A leucine on a target helix, within reach of two glutamates, marked the site studied on molybdopterin-guanine dinucleotide biosynthesis adapter protein. A 67-residue minibinder covered it with its second and third helices. Every structure here, like every gain, loss and tie, was a computational estimate rather than a measurement.

Target sequence: MSSDDPKRGTLTVLQVVGPSDTGKTTLLERLVEQFGERTDGRIATVKAIHHDVEPDTPGEDTHRHRTAGADTAIGITPSLSFRITPGGKGDDDVAALESVLADLERDGYDVALVEGFTAAGLPAVVLGTAGLHEAERERDGRVIAAGETADDVDLEAVLAYLTPR

Starting binder: SRFEELMRRARRAGLAEDMLRAIRSLYDNFSARLAREPSEEIVRRFEEFLEVAYRIMEREIRRAERQ

Backbone model:
């Protein structure tokens, strides 16, 4: 395996923090679109989901595999693949996030956009007063941009942070 | 104004520039919104913002004064 893999293993992480009605998802959508228009880099999104969601269709073969006890079920369609592994973030959101980010970096992703996981204290876009309060956690976390809602954020400043130097 | 004075003092006290820009951005967003679409709800949210922003700035100012 060559050590000169073009992706060198450096992942830029950006967190978006704020209340649910400030447009966090809208901002992530815009960033993904604009990033793809500007670079050939790989971008991933990660979201904290606070209630259980069934991402597969009950009754489908892959759902039955997992329900029968498979440790991971993988579906591959003509256009996409998915992987579902039981076991979530449990009581330690930050540890689960760190594990996912490590995997993304290993897999050669350039950017990860993170919605939620406020306690992680990563470089962030701050939405609203609640987002500002969370970002206050000392000088450990960096604030990349801020606005009352997604529409108020300096998108160019965020994109400059996300693109390679 | 009190906001502008505290911004200057917080910068001198060493509050990070990105935090100062974040506070400024939110302040400007609220000010523009109040000029365009004033309401009691927006006033209340602005007051909440100011409470948080002033606490952040005053804390950093007090830290610097103790040194």
């Amino acid at each position: 395996m060559s050590s000169d893999d073009p992706k060198r293993g450096t992942l830029t992480v950006l967190q978006v923090v704020g209340p649910s009605d400030t447009g966090k998802t809208t901002l992530l959508e815009r960033l993904v679109e604009q990033f793809g228009e500007r670079t050939d880099g790989r971008i991933a999104t990660v979201k904290a989901i606070h209630h259980d969601v069934e991402p597969d269709t009950p009754g489908e073969d892959t759902h039955r595999h997992r329900t029968a006890g498979a440790d991971t079920a993988i579906g591959i369609t003509p256009s996409l693949s998915f992987r579902i592994t039981p076991g979530g973030k449990g009581d330690d959101d930050v540890a689960a996030l760190e594990s996912v980010l490590a995997d993304l970096e290993r897999d050669g992703y350039d950017v990860a956009l993170v919605e939620g996981f406020t306690a992680a204290g990563l470089p962030a876009v701050v939405l609203g007063t609640a987002g500002l309060h969370e970002a206050e956690r000392e000088r450990d976390g960096r604030v990349i941009a801020a606005g009352e809602t997604a529409d108020d954020v300096d998108l160019e400043a965020v994109l400059a942070y996300l693109t390679p130097r | 104004s009190r906001f502008e004075e505290l911004m200057r003092r917080a910068r001198r006290a060493g509050l990070a520039e990105d935090m100062l820009r974040a506070i400024r951005s939110l302040y400007d967003n609220f000010s523009a919104r109040l000029a365009r679409e004033p309401s009691e709800e927006i006033v209340r949210r602005f007051e909440e913002f100011l409470e948080v922003a002033y606490r952040i700035m005053e804390r950093e100012i007090r830290r610097a004064e103790r040194q």

The leucine was the target's Leu132, and the glutamates were Glu136 and Glu148. Each round changed the best binder so far, called the reference. Changed residues belong to the binder, and the partners they touched belong to the target.

Round 1 tested M19Y+L26D+I56R. On helix 2, Met19 had touched Ala135 and Glu136, while Leu26 lay against Gly128, Leu132, Gly147 and Glu148. On helix 3, Ile56 had met Leu132 and Glu136. The combination was computed to be strongly unfavorable, and no reliable binding pose emerged. Placing charges beside the nonpolar Leu132 was a plausible cause, although no change was isolated.

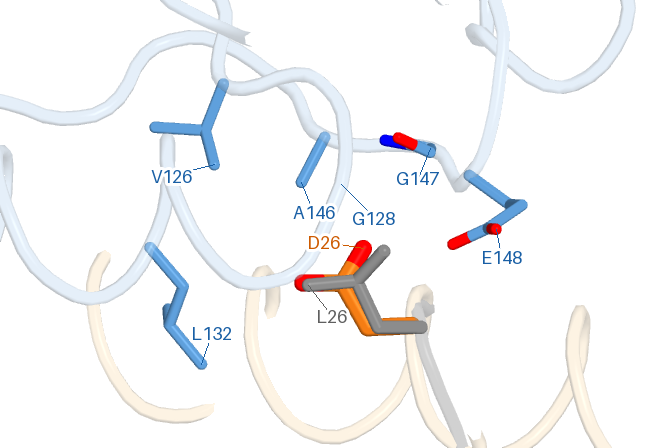
L26D laid onto the earlier pose near target Gly128, Leu132 and Glu148, with the old side chain gray, the new one orange and target residues blue. Throughout, dashed lines are the polar contacts of just the one model drawn; the description keeps to bonds found in a majority of the models.

Round 2 made L26W alone, replacing the leucine that rested on Leu132, Glu148 and the two glycines. The variant was inferior by the score and could not be placed with confidence. Glycines let a neighbor approach the backbone closely, and the indole ring was probably too large for that fit.

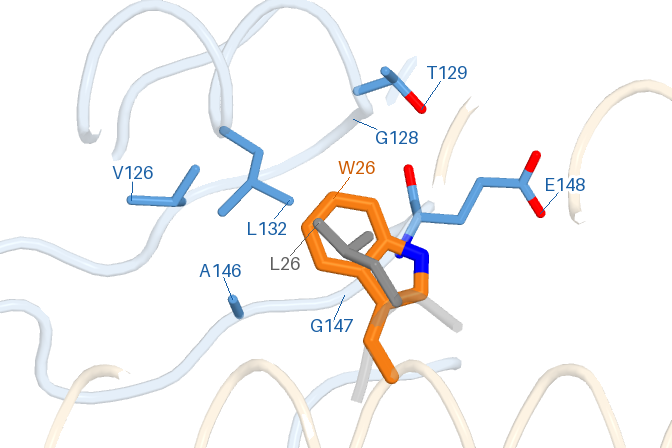
L26W beside target Gly128, Leu132, Gly147 and Glu148.

In round 3, V52F replaced a helix 3 valine that touched Thr129 and His133. The change was computed to be favorable and entered the reference. Phe52 kept both partners and added Leu132, suggesting that the ring covered the target helix more fully. Elsewhere, binder Arg55 lost its salt bridge to Glu136, and binder Ile56 its contact with Leu132.

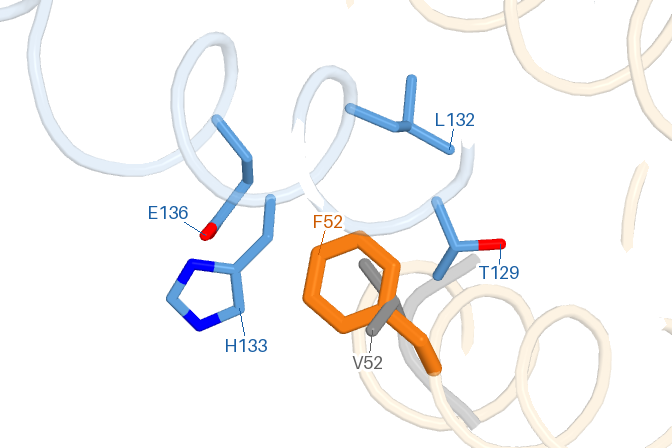
V52F with target Thr129, Leu132, His133 and Glu136.

Round 4 combined A22K+S25F+F52N. On helix 2, Ala22 had grazed Leu132, Val143 and Ala146, and Ser25 had rested on Ala146; Phe52 covered the target helix. By the score, the result was far inferior, with no dependable pose. Crowding at positions 22 and 25, loss of the ring at 52, or both could have been responsible.

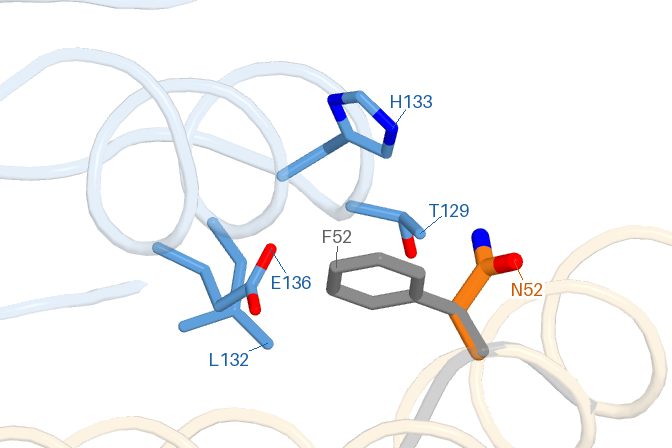
F52N laid onto the earlier pose near target Thr129, Leu132 and His133.

Round 5 introduced A22F+F49H+F52R, altering the lightly engaged Ala22 and the two helix 3 phenylalanines that contacted Leu132. This set was computed to be highly unfavorable, and the binder's position became uncertain. More polar side chains probably made a poor cover for the leucine, and a ring at 22 may have lacked room.

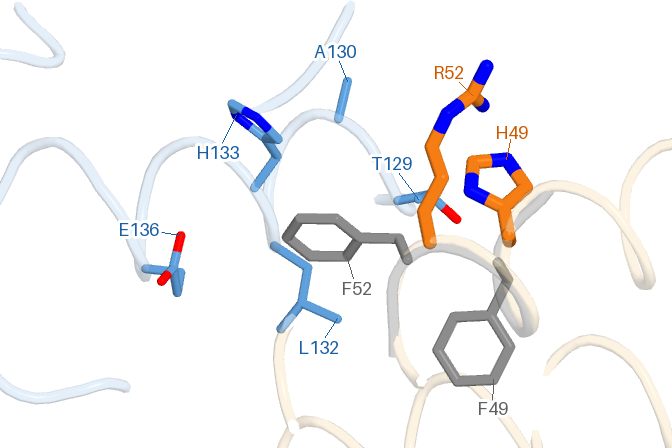
F49H+F52R laid onto the earlier pose near target Thr129, Leu132 and His133.

Round 6 examined D18S+F52Y+R59F. Asp18 on helix 2 had hydrogen-bonded to the Val143 backbone, Phe52 had covered Thr129, Leu132 and His133, and Arg59 on helix 3 had paired with Glu136. The variant proved much inferior by the score and gave no trustworthy pose. Losing two polar anchors could account for this, so the tyrosine could not be judged separately.

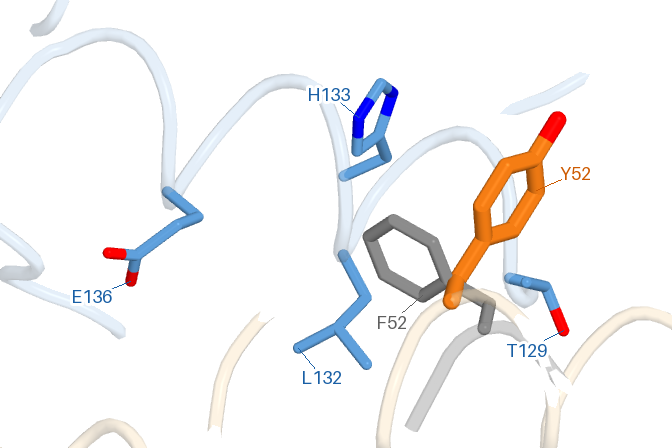
F52Y beside target Thr129, Leu132, His133 and Glu136.

In round 7, N29K replaced a helix 2 asparagine that hydrogen-bonded to the Glu148 backbone and leaned on Asp152. This single change was computed to be strongly unfavorable, leaving the pose unresolved. Despite the acidic surroundings, a long, flexible lysine apparently could not substitute for a short, well-placed amide.

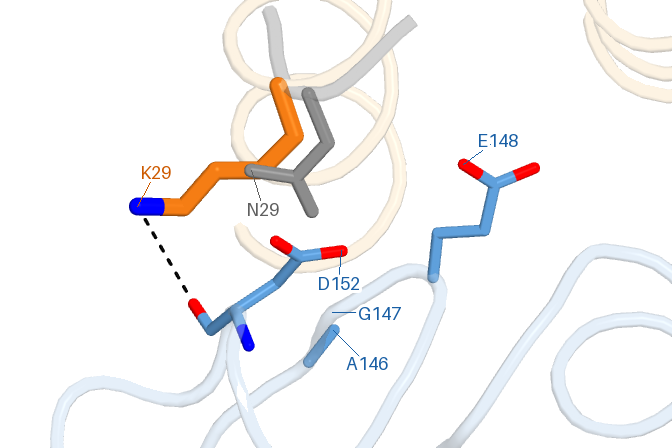
N29K near target Glu148 and Asp152.

Round 8 applied A22E+S25E to the two small residues facing Ala146, of which Ala22 also brushed Leu132 and Val143. The pair was far inferior by the score, and no convincing complex was predicted. Glutamates may have been too bulky here, or repelled by an already acidic surface.

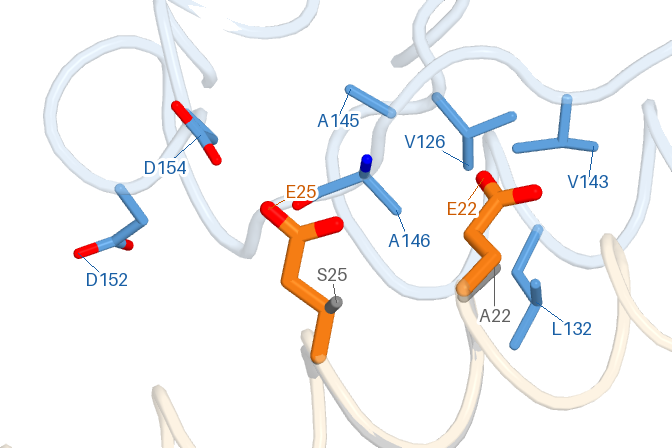
A22E+S25E laid onto the earlier pose near target Val143, Ala146, Asp152 and Asp154.

Round 9 tested S25T+L26I+I56A. In the reference, Ser25 touched Ala146, Leu26 touched Gly128, Ala146 and Gly147, and Ile56 touched Glu136. The set was computed to be favorable and was carried forward. Ile26 added Leu132 and Glu148 to the leucine's partners, whereas Thr25 and Ala56 made only glancing contact. Binder Asn29 also settled against Glu148, and binder Arg33 formed a salt bridge with it. Helix 2 may have seated better, but no one change could be credited.

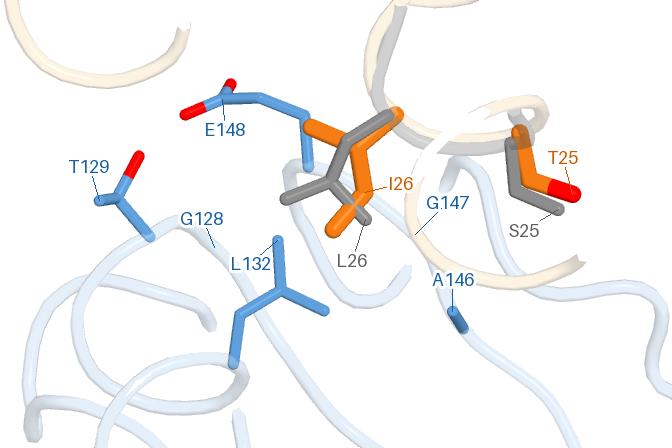
S25T+L26I with target Gly128, Leu132, Ala146, Gly147 and Glu148.

Round 10 paired L15M+F30L. Leu15 lay in a loop without lasting target contact, and Phe30 on helix 2 rested against Glu148. Superior by the score, this variant became the reference. Leu30 still met Glu148 and Met15 remained unengaged, while binder Ile26 and Arg33 lost their contacts with Glu148. The contacts did not explain the gain.

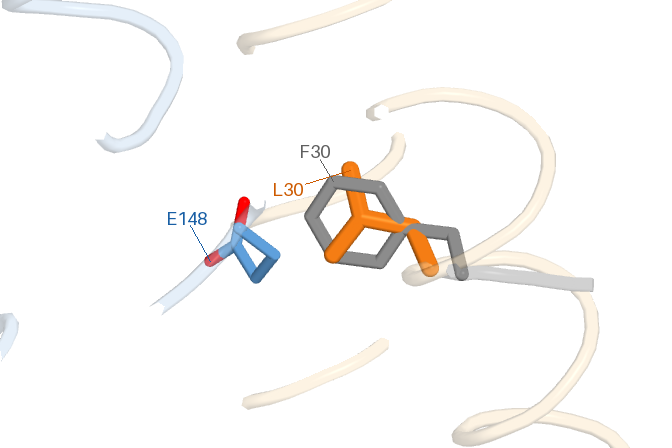
F30L beside target Glu148.

Round 11 made N29Q+R55E. Asn29 held the Glu148 backbone and touched Asp152, and Arg55 on helix 3 was again paired with Glu136. The outcome was computed to be unfavorable. Gln29 hydrogen-bonded to the backbone at Glu148 and Asp152, but Glu55 found no stable partner. Reversing the charge near Glu136 was one possible cost, and lengthening the amide another.

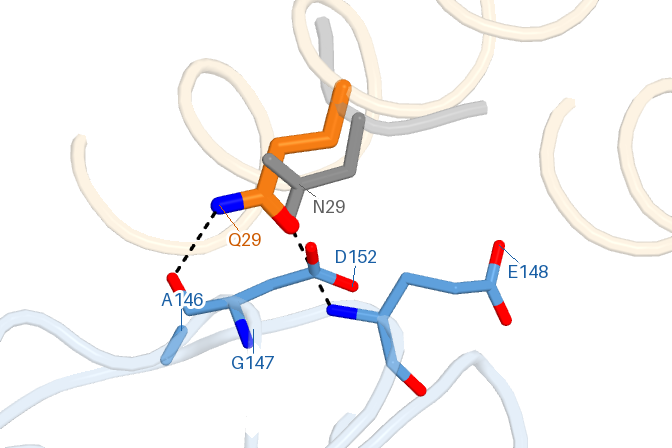
N29Q with target Gly147, Glu148 and Asp152.

In round 12, F49L shrank a helix 3 residue that lay against Leu132. The score was essentially unchanged, and the reference kept Phe49. Leu49 only skimmed Thr129 and Leu132; binder Ile26 regained Glu148, while binder Met19 lost Leu132. These shifts may have offset one another, and a ring seemed dispensable here.

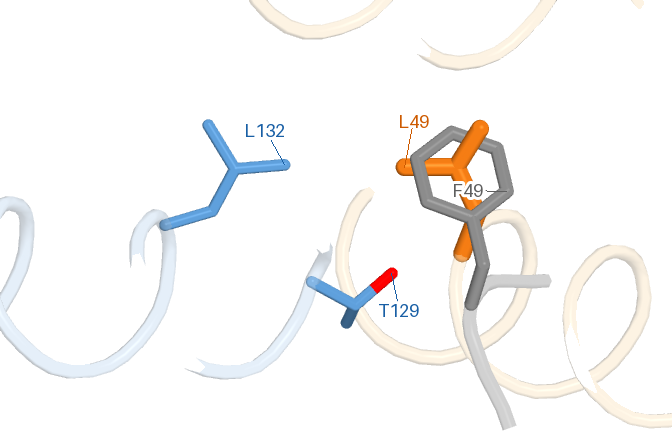
F49L near target Thr129 and Leu132.

Round 13 combined D18V+F49S+F52T, replacing the aspartate bonded to Val143 and both rings over Leu132. The design was computed to be very unfavorable. It adopted a different pose, with Val18 against target Leu11, Val13 and Leu101, Ser49 just reaching Arg139 and Asp140, and Thr52 grazing Ala119 to Gly121. Removing a hydrogen bond along with so much nonpolar surface probably left too little to specify the original site.

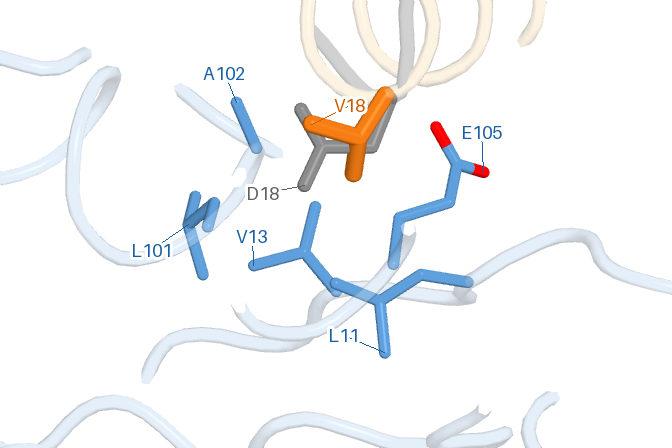
D18V near target Leu11, Val13 and Leu101, with the old binder laid onto the new pose.

Round 14 tried R21I+N29A+R59N. Arg21 on helix 2 had no regular partner, Asn29 bonded to the Glu148 backbone, and Arg59 formed a salt bridge with Glu136. The variant was inferior by the score. Ala29 retained only Asp152, and neither Ile21 nor Asn59 engaged the target, although binder Met19 gained Ala135. The two lost polar links were the likeliest explanation.

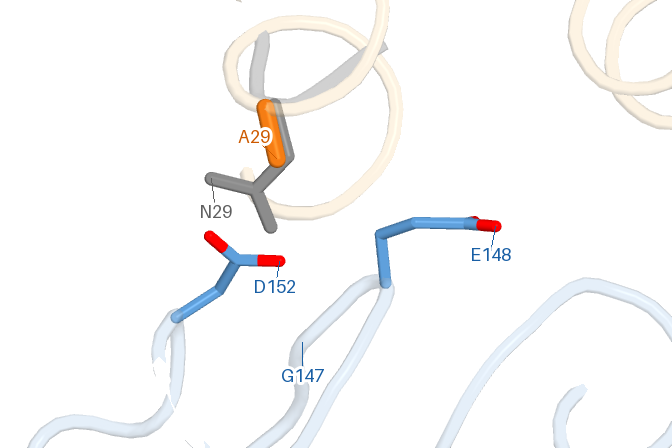
N29A beside target Gly147, Glu148 and Asp152.

Round 15 tested N29Q by itself, at the asparagine that touched Glu148 and Asp152. The change was computed to be unfavorable. Gln29 again made backbone hydrogen bonds to both but no longer lay snugly against Glu148. The shorter amide's fit apparently mattered more than an added hydrogen bond.

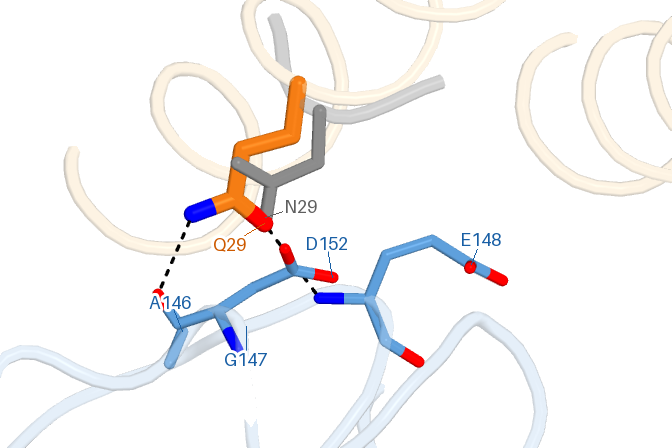
N29Q near target Ala146, Glu148 and Asp152.

Round 16 introduced R24Q+R33K+E47D. Arg33 on helix 2 had paired with Asp152, while Arg24 on the same helix and Glu47 on helix 3 lacked persistent target contacts. The result was superior by the score, and all three changes were kept. Lys33 bridged both Glu148 and Asp152, binder Ile26 recovered Glu148, and Gln24 and Asp47 stayed unengaged. The shared salt bridge plausibly helped, though it was not tested alone.

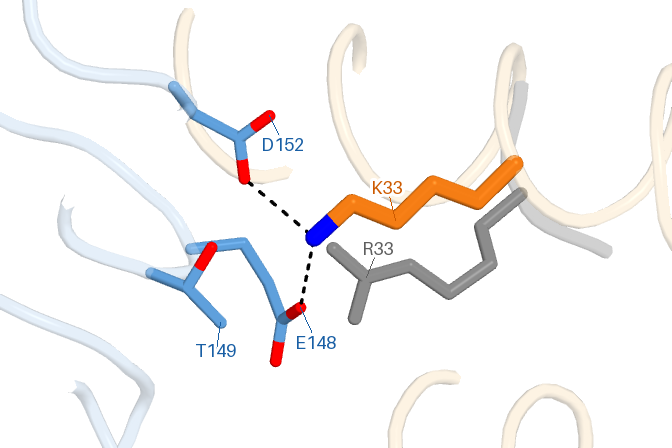
R33K with target Glu148, Thr149 and Asp152.

This design was the best overall, far superior to the start by the score, and its interface was predicted with confidence. It carried L15M+R24Q+S25T+L26I+F30L+R33K+E47D+V52F+I56A.

Final binder: SRFEELMRRARRAGMAEDMLRAIQTIYDNLSAKLAREPSEEIVRRFDEFLEFAYRAMEREIRRAERQ

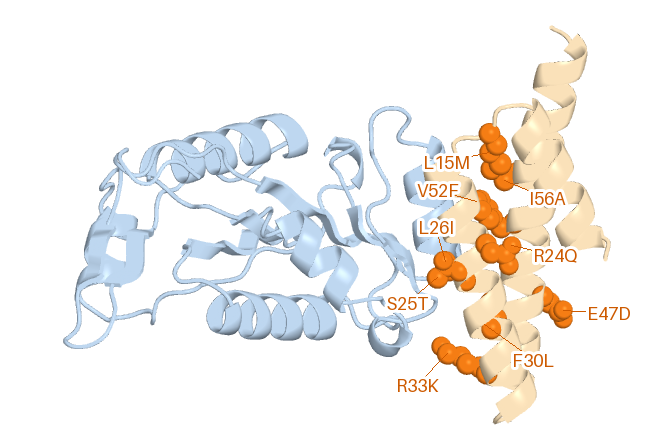
The final complex, with the target pale blue, the binder pale orange and side chains that differ from the start as orange spheres.

The predictions favored a nonpolar cover over target Leu132, supplied by binder Met19, Ile23, Ile26, Phe49 and Phe52. Phenylalanine was preferred to valine at 52, leucine was tolerated at 49, and position 26 suited a medium aliphatic side chain, with small residues nearby at 22 and 25. Around this core, binder Asp18 and Asn29 held the target backbone at Val143 and Glu148. Basic binder residues met the target's acids: Lys33 paired with Glu148 and Asp152, Arg45 with Glu148, and Arg59 with Glu136. The predictions disfavored tryptophan at 26 and longer side chains at 29. On the less direct evidence of combined changes, they also argued against charge or bulk at 22 and 25, polar residues in the core, and removal of the arginines facing Glu136.